The target was the TATA-box binding protein from Melghiribacillus thermohalophilus.

Target sequence: MKKRWLFPFISMILLSASWISHANANTEEDLKPLLNLHSFMHEENLPLTSFELMMRKTMKWEGEKTLEGVKQALHLNTPFKTATTNQSKKYYIENVHKKIGLSEQVIVIKEKGNLQPYVEIIYTLSGKKLDKNMMNSIEKHLNLAKSHIFQENTPIYTCLQSKTDAIIKNSLLDKFMHDHKVDLLHKLEEEDFLVISGYTDQWDVHVPISEDSKMNVQFSIRRGLDGMTYVTIGTPILTVEY

Starting minibinder sequence: DERFERLIELFRKAKSPEEAVILLTAFNRFARTFGLDSDEVRELRDYVKEKFGNDYAIEYVRFFFV

Co-folded model of the target and the binder:
């Protein structure tokens, strides 16, 4: 049987107009984990409740000049808000594209007491569905961010969550690991939740865990206090609450 | 308090630097859900560095403060 369940998502990406996408064919590769994990959830009758895409990097800090540059690069007109802790000062913008349901966030983090002129910048796209319009919007915003702030080779952290009252089969994790050729690295099991961490060569994105080893997938099942089951899957690590 | 002591115990049981780094990546649930502050995260980072001497743990601590 051909990959009919992947065909509609790949077609949506390939229909992007050249003016919308300044990125080359790498945009399709960047979204491959999102589409693969979404297809797995669909095949297992796990409704998508939310997704998150995230990029991060270290960049030079030049004060207000850096913040204005980020706003201009992302076409954001809202002023940065601030939050201060004992360890850091955060500058952030949250923007909701209400018609599509895409949430966009940028955070610039300056560590206190660090005399080095660097900050961490974190860019996040999130939403509750993956239809054609959402995929087009994701591609547009990722291309813009990669063109001005990040780089074509910046890793994209991908996370999907399903909240369901359905009974989750004990075989779900085994099927996920088999279908995606996951080498298990670690299993954390508590009374009401399970998290596994592993490696698959199906995706290029990864994080190092030593000089010689790496991981690029996490899978979680949790029973919430609301009686619902939360299945959360991501690469290279989970970046959402699970 | 109890949440932080539970997390420290998981790290005390870690048998390798790789396991400790993997636990740091899974820690996102506890940091975001339980509101660990940056002093607690620094203590975890310093513990991992002291026990394993692994600079990789430092790079992943930042996930807890976004």
């Amino acid at each position: 049987m051909k990959k009919r369940w992947l065909f509609p998502f790949i077609s949506m990406i390939l229909l992007s107009a050249s003016w919308i996408s300044h990125a080359n064919a790498n945009t399709e590769e960047d979204l491959k984990p999102l589409l693969n994990l979404h297809s797995f959830m669909h095949e297992e009758n796990l409704p998508l409740t939310s997704f998150e895409l995230m990029m991060r990097k270290t960049m030079k800090w030049e004060g207000e000049k850096t913040l204005e540059g980020v706003k201009q690069a992302l076409h954001l007109n809202t002023p940065f808000k601030t939050a201060t802790t004992n360890q850091s000062k955060k500058y952030y913008i949250e923007n909701v594209h209400k018609k599509i349901g895409l949430s966009e966030q940028v955070i610039v983090i300056k560590e206190k007491g660090n005399l080095q002129p660097y900050v961490e910048i974190i860019y996040t796209l999130s939403g509750k569905k993956l239809d054609k319009n959402m995929m087009n919007s994701i591609e547009k915003h990722l291309n813009l961010a990669k063109s001005h702030i990040f780089q074509e080779n910046t890793p994209i952290y991908t996370c999907l969550q399903s909240k369901t009252d359905a009974i989750i089969k004990n075989s779900l994790l085994d099927k996920f690991m088999h279908d995606h050729k996951v080498d298990l690295l670690h299993k954390l099991e508590e009374e009401d939740f399970l998290v596994i961490s592993g490696y698959t060569d199906q995706w290029d994105v990864h994080v190092p865990i030593s000089e010689d080893s790496k991981m690029n997938v996490q899978f979680s099942i949790r029973r919430g206090l609301d009686g619902m089951t939360y299945v959360t899957i991501g690469t290279p690590i989970l970046t959402v609450e699970y | 308090d109890e949440r932080f002591e539970r997390l420290i115990e998981l790290f005390r049981k870690a048998k390798s630097p790789e396991e400790a780094v993997i636990l740091l990546t899974a820690f996102n649930r506890f940091a975001r859900t339980f509101g660990l502050d940056s002093d607690e995260v620094r203590e975890l980072r310093d513990y991992v560095k002291e026990k394993f001497g692994n600079d990789y743990a430092i790079e992943y601590v930042r996930f807890f403060f976004v």

All structures and outcomes described here were computed, and none was confirmed by experiment.

Under the edits of trial 1, tryptophan in place of Val21 and alanine in place of Phe65, the predicted interface became weaker. Val21, in the binder's second helix, had rested against target Ile209, while Phe65 had no lasting contact. The variant could not be placed reliably, so crowding by the large indole ring was only a possibility. The starting design remained the parent sequence.

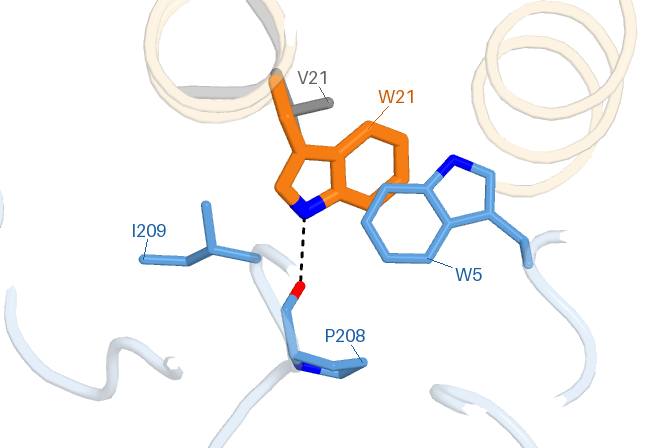
Tryptophan in place of Val21 near target Pro208 and Ile209, with the old side chain gray, the new one orange and target residues blue. Each close-up shows one of several predicted models, with close polar atoms joined by dashes; the text goes by what most predictions agree on, which may be fewer bonds.

Trial 2 evaluated serine in place of Ile22, methionine in place of Phe30 and glutamine in place of Arg32, and the result was a much looser predicted binder than the parent sequence. Ile22 had lain against target His186 and Ile209, Phe30 against target Phe193, and Arg32 had only grazed the target. No dependable binding position emerged, although a small, polar serine would plausibly cover less nonpolar surface than isoleucine.

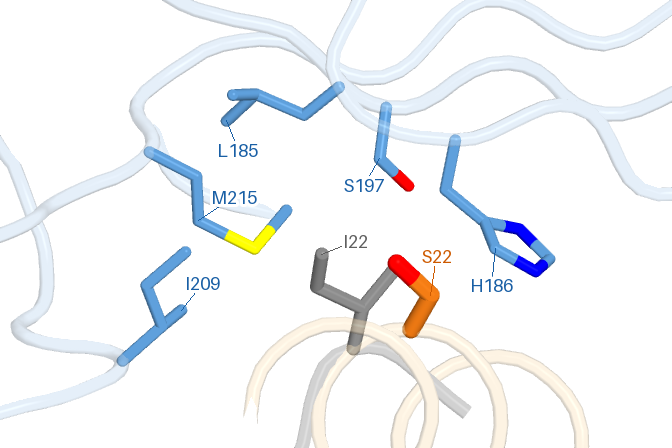
Serine in place of Ile22, laid onto the earlier pose, near target His186, Ile209 and Met215.

With serine in place of Leu10, methionine in place of Leu23 and methionine in place of Arg62, trial 3 was predicted to engage the target about as well as the parent sequence. Ser10 nearly lost touch with target Leu188, Met23 preserved the contact with target His186, and Met62 gave up only marginal contacts. The binder shifted and gained nonpolar contacts with target Met54, Ile209 and Met215, perhaps offsetting its losses. These edits were not kept.

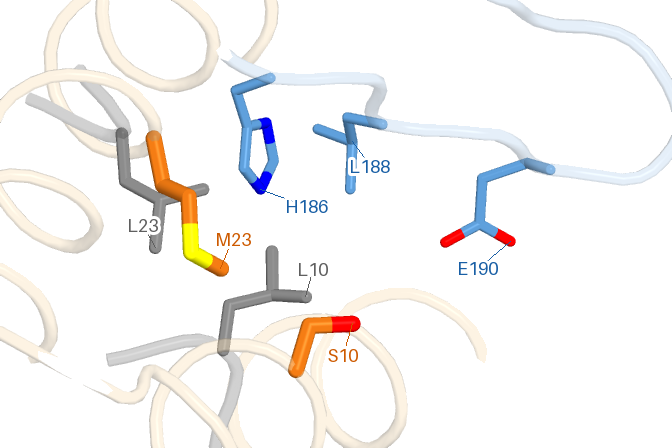
Serine in place of Leu10 and methionine in place of Leu23, with target His186, Leu188 and Glu190.

When isoleucine in place of Ala26 and glutamate in place of Ser38 were modeled in trial 4, the complex was stabilized. Ile26, in the second helix, kept the backbone hydrogen bond to target Tyr242 and reached target Leu188 and Val195, a nonpolar patch suited to its larger, branched side chain. Glu38, in the third helix, stayed against target Gln87 and added a hydrogen bond to target Thr85. Binder Arg32 also gained a salt bridge to target Glu241. Either edit could have contributed, and both entered the parent sequence.

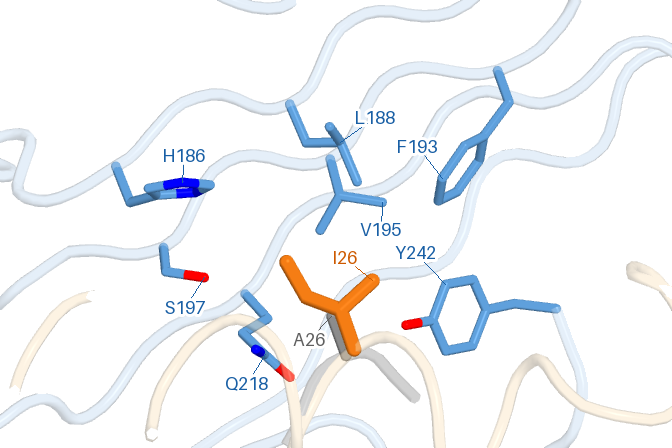
Isoleucine in place of Ala26, with target Leu188, Val195 and Tyr242.

Predicted binding in trial 5, after valine in place of Ile22, arginine in place of Ile26 and methionine in place of Phe65, was far worse than that of the parent sequence. Arg26 formed a salt bridge with target Glu190 but left target Leu188 and Val195, while Val22 lost target Ile209. Met65 made a backbone hydrogen bond to target Lys90. The binder shifted, and the new polar contacts apparently did not repay the disturbed nonpolar fit.

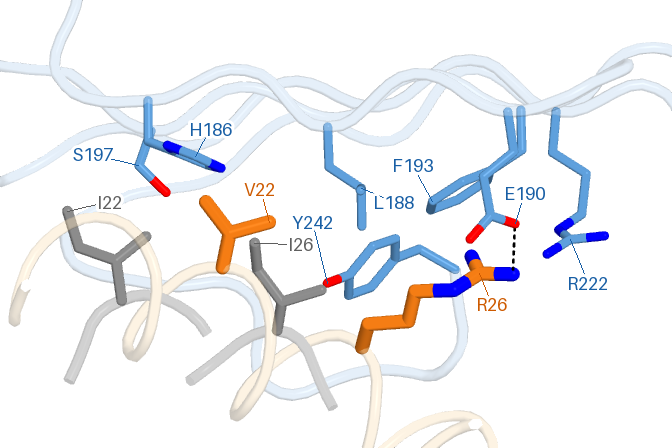
Arginine in place of Ile26 and valine in place of Ile22, with target His186, Leu188, Glu190 and Phe193.

In trial 6, arginine in place of Gly35, glycine in place of Asp39 and arginine in place of Tyr60 left the design a much stronger predicted binder. Arg35 had no persistent target contact, Gly39 merely brushed target Gln87, and Arg60, in the fourth helix, kept target Pro208 while losing target Val207. These local contacts did not explain the gain. Elsewhere, binder Arg62 acquired a backbone hydrogen bond to target Arg56, so the effect may have been indirect. All three edits were carried into the parent sequence.

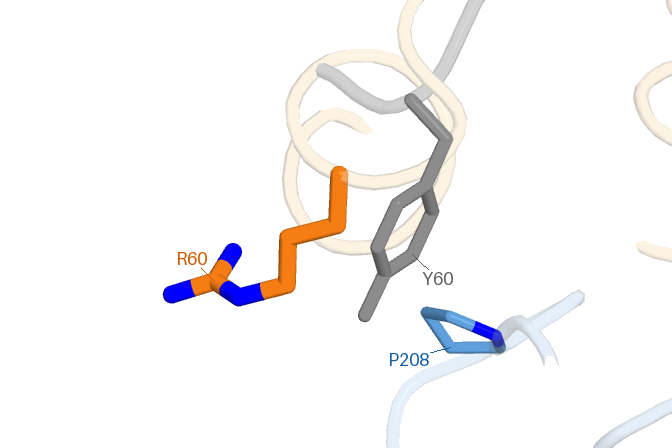
Arginine in place of Tyr60 beside target Pro208, with the old binder laid onto the new pose.

Under asparagine in place of Leu10 and tyrosine in place of Phe34, the edits of trial 7, the modeled interface weakened. Leu10, in the first helix, had met target Leu188, which the polar asparagine scarcely reached, and Tyr34 added only a glancing contact with target Glu190. The lost leucine pairing may have mattered, but serine at position 10 had been tolerated alongside other edits in trial 3.

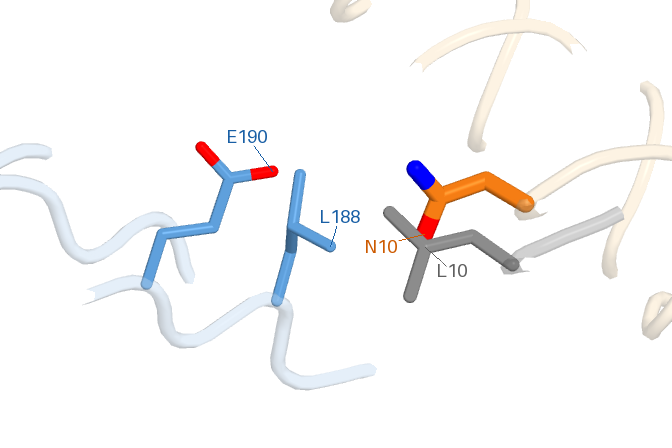
Asparagine in place of Leu10, with target Leu188 and Glu190.

Trial 8 tested glutamine in place of Thr33 and glutamate in place of Arg42, giving a binder predicted to be far looser than the parent sequence. Position 33 stayed at the fringe of target Phe193. Arg42, in the third helix, had lain along target Gln87 and formed a salt bridge with target Glu111. Glutamate removed that bridge and put a negative charge where a positive one had been complementary, the likelier cause of the decline.

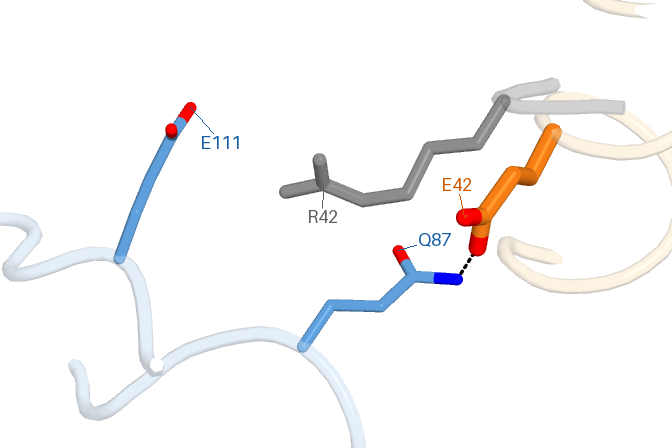
Glutamate in place of Arg42, with target Gln87 and Glu111.

With glutamate in place of Asp46 and leucine in place of Val66 in trial 9, predicted engagement was worse than for the parent sequence. Position 46 stayed clear of the target. The terminal Val66 had fitted against target Ile107 and Ile109, whereas leucine made a backbone hydrogen bond to target Lys90 instead. Binder Arg62 also lost its bonds to target Arg56 and Glu120, suggesting that the longer side chain unsettled the binder's tail.

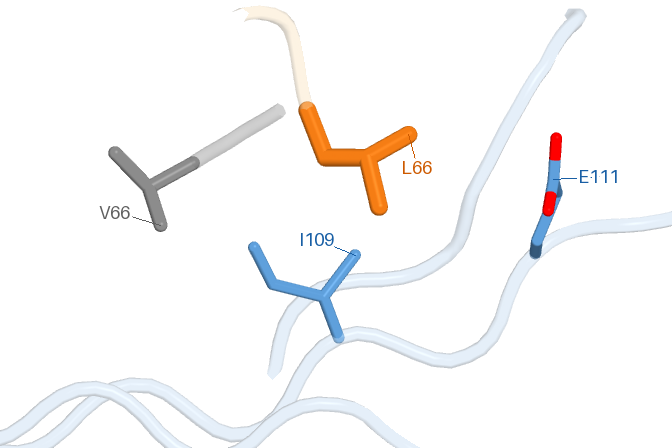
Leucine in place of Val66 near target Ile109 and Glu111, with the old binder laid onto the new pose.

When trial 10 modeled alanine in place of Thr25, tyrosine in place of Arg29 and leucine in place of Phe30, the complex was greatly destabilized. Tyr29 gained hydrogen bonds to target Arg222 and Thr232, where arginine had held no stable contact. However, Ala25 lacked the hydroxyl that had bonded to target Gln218. Leu30 met target Phe193, abandoning the phenylalanine's seat on target Thr239, Val240 and Tyr242 and its backbone bond to Tyr242. These losses seemingly outweighed the tyrosine's contacts.

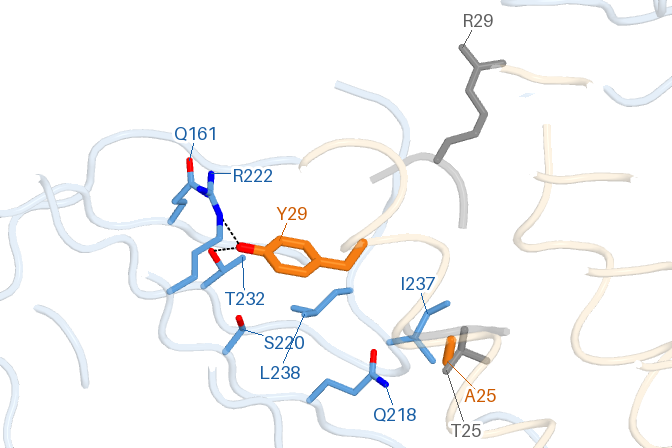
Tyrosine in place of Arg29 and alanine in place of Thr25 near target Gln218, Arg222 and Thr232, with the old binder laid onto the new pose.

After tyrosine in place of Arg29 and methionine in place of Arg60 in trial 11, computed binding was much poorer than that of the parent sequence. Tyr29 now leaned on target Tyr242, while Met60 hardly reached target Pro208. The binder moved, separating its Phe27 from target Leu188 and its Arg42 from target Glu111. Either edit might have caused this displacement.

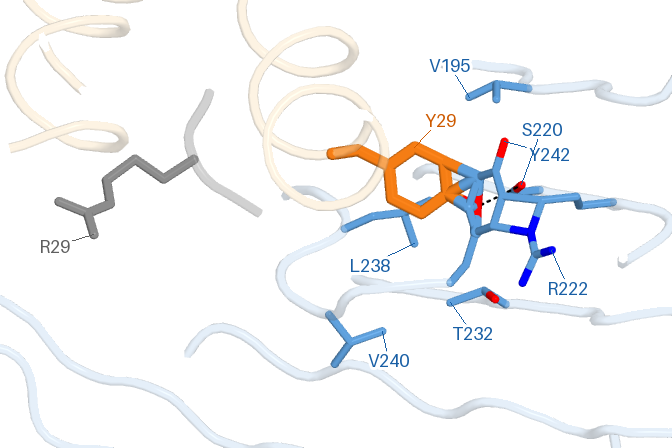
Tyrosine in place of Arg29 near target Arg222, Val240 and Tyr242, with the old binder laid onto the new pose.

Tyrosine in place of Arg29 and glutamine in place of Thr33 left the design of trial 12 a weaker predicted binder. Tyr29 contacted target Phe193 and Tyr242, and Gln33 drew away from the target. Binder Ile26 lost its backbone bond to target Tyr242, and binder Phe27 again left target Leu188. That last loss recurred in every Tyr29 variant, suggesting that the added ring disturbed its neighbors, though it was never tested alone.

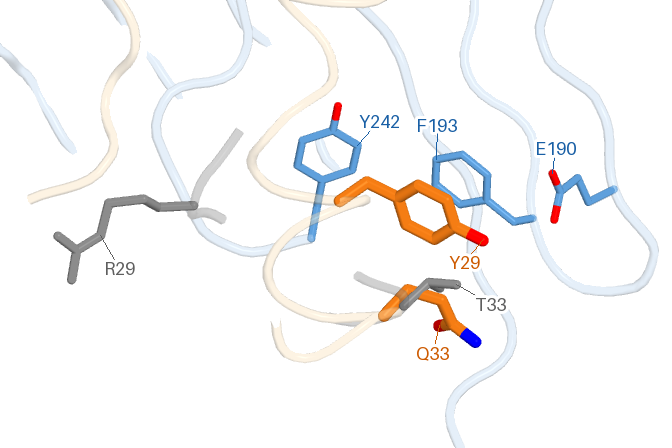
Tyrosine in place of Arg29 and glutamine in place of Thr33 near target Phe193 and Tyr242, with the old binder laid onto the new pose.

Under leucine in place of Ile22, valine in place of Ile26 and tryptophan in place of Phe64, the predicted interface of trial 13 became much weaker. Leu22 and Trp64 kept the old contacts and added target Leu185 and Ile122, respectively, but the shorter Val26 no longer reached target Leu188. Hydrogen bonds from binder Glu18 and Glu19 to target Ser210 and His186 disappeared. Side-chain shape therefore appeared to matter even among nonpolar residues.

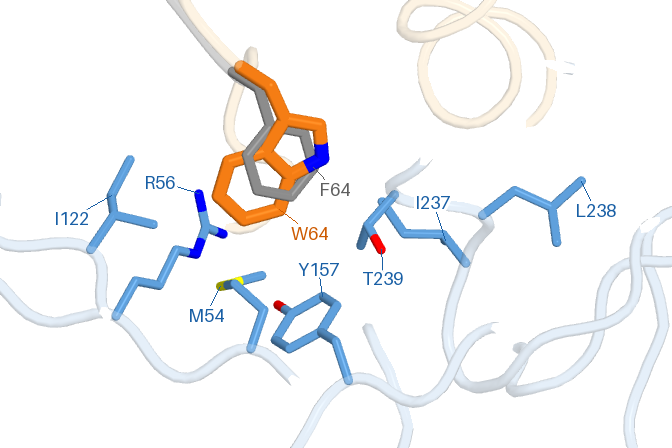
Tryptophan in place of Phe64, with target Met54, Arg56, Ile122 and Tyr157.

Trial 14 examined aspartate in place of Glu18, isoleucine in place of Phe30 and asparagine in place of Gly39, and the predicted binder was far looser than the parent sequence. The shorter Asp18 bonded to target Ser213 instead of Ser210, and Asn39 made no sustained contact. Ile30, like leucine earlier, lost target Thr239, Val240 and the backbone bond to target Tyr242, hinting that this site preferred a flat ring. Binder salt bridges to target Lys90 and Glu111 also broke.

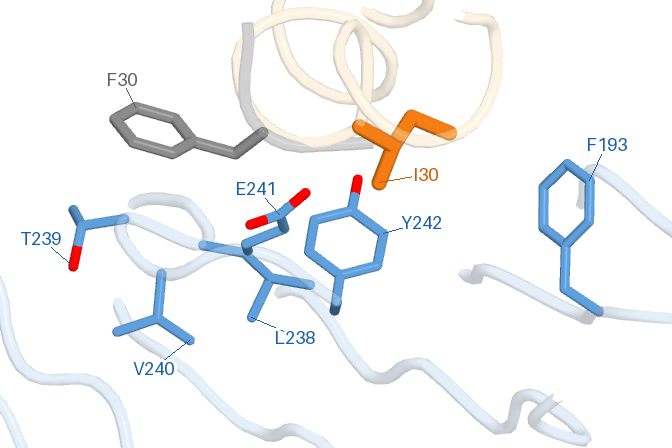
Isoleucine in place of Phe30, with target Phe193, Thr239, Val240 and Tyr242.

With glutamate in place of Lys49, valine in place of Phe64 and arginine in place of Phe65, trial 15 was predicted to engage the target far less well than the parent sequence. Position 49 remained outside the interface. Phe64 had spanned target Met54, Arg56, Tyr157 and Thr239, a site that valine was probably too small to fill and no longer contacted. Arg65 gained a salt bridge to target Glu52 and a hydrogen bond to target Gln105, but the binder shifted.

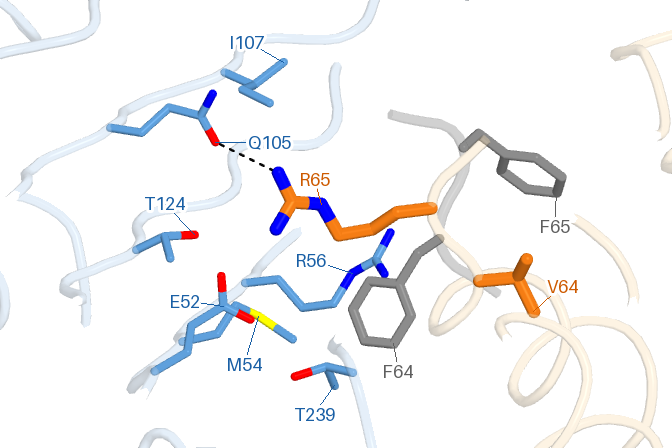
Arginine in place of Phe65 and valine in place of Phe64, with target Glu52, Met54, Arg56 and Gln105.

When lysine in place of Glu18, alanine in place of Leu23 and lysine in place of Arg42 were modeled in trial 16, the complex was markedly destabilized. Lys18 lost the hydrogen bond to target Ser210, and Ala23 fell short of target His186. Lys42 kept a positive charge but not the bridge to target Glu111, implying that arginine's reach and broad charged group mattered as well.

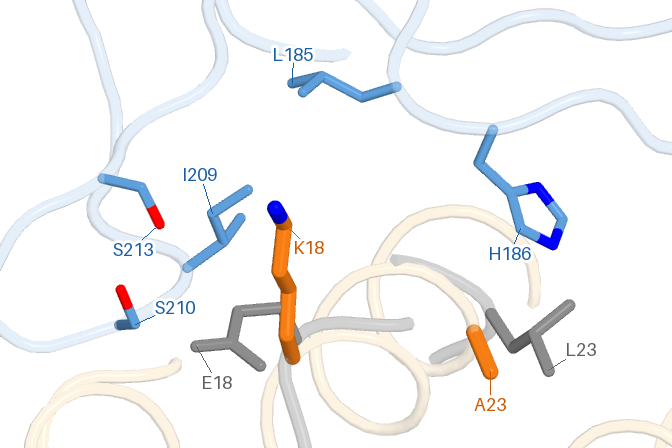
Lysine in place of Glu18 and alanine in place of Leu23, with target His186, Ile209 and Ser210.

Expected binding in trial 17, after glutamine in place of each of Glu38, Arg42 and Arg62, fell far below that of the parent sequence. These residues had formed salt bridges with target Lys90, Glu111 and Glu120, respectively, which neutral glutamine could not preserve. Hydrogen bonds to target Thr58, Thr85 and Ser88 vanished too. The charged network probably mattered collectively, although no single bridge was isolated.

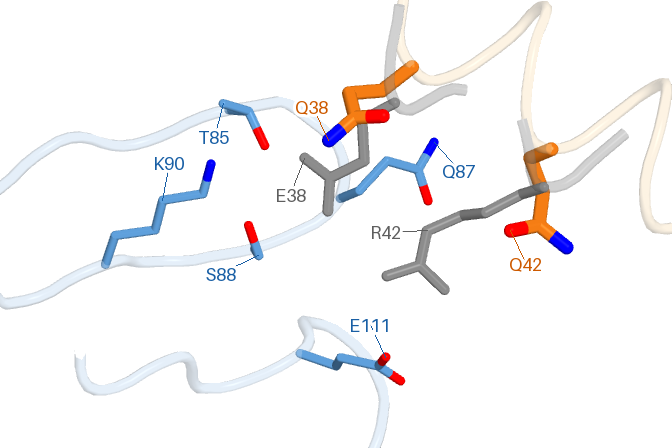
Glutamine in place of Glu38 and of Arg42, with target Thr85, Ser88, Lys90 and Glu111.

In trial 18, glycine in place of Ile22, leucine in place of Thr25 and threonine in place of Glu38 left a much weaker predicted binder. Its position on the target was too uncertain to assign contacts. The edits removed the side chain that had met target His186 and Ile209, the hydroxyl bonded to target Gln218 and the charge paired with target Lys90. Glycine may also have loosened the second helix.

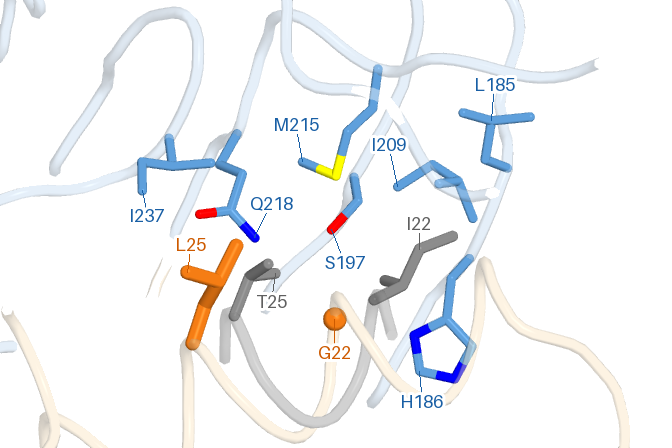
Leucine in place of Thr25 and glycine in place of Ile22, with target His186, Ile209, Gln218 and Ile237.

The best design overall came from trial 6 and combined Ile26, Arg35, Glu38, Gly39 and Arg60. It was predicted to bind far better than the starting design, through a confidently modeled interface.

Final sequence: DERFERLIELFRKAKSPEEAVILLTIFNRFARTFRLDEGEVRELRDYVKEKFGNDYAIERVRFFFV

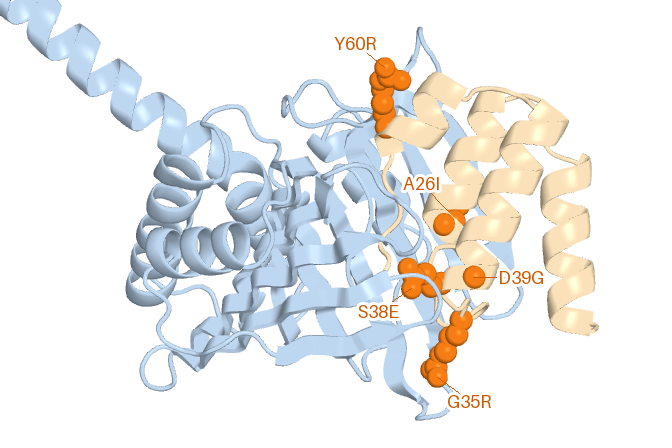
The final complex, with the target pale blue, the binder pale orange and side chains that differ from the start as orange spheres.

Since edits were always made in groups, preferences at single positions remained inferences. The predictions favored a closely fitted, nonpolar second helix in the binder, with Ile22 against target His186 and Ile209, Ile26 against target Leu188 and Val195, and a long nonpolar side chain at position 23 beside target His186. They also favored phenylalanine at binder position 30, along target Thr239, Val240 and Tyr242, and at position 64, beside target Met54, Arg56 and Tyr157, with a compact Val66 against target Ile107 and Ile109.

Around these contacts, the favored binder offered Glu18 to target Ser210 and Thr25 to target Gln218 for hydrogen bonding. Its Glu38, Arg42 and Arg62 paired with the opposite charges of target Lys90, Glu111 and Glu120. The predictions argued against shrinking or reshaping the fitted nonpolar side chains, neutralizing or reversing the paired charges, and adding bulk or new contacts, as with tyrosine at binder position 29, at the expense of those already in place.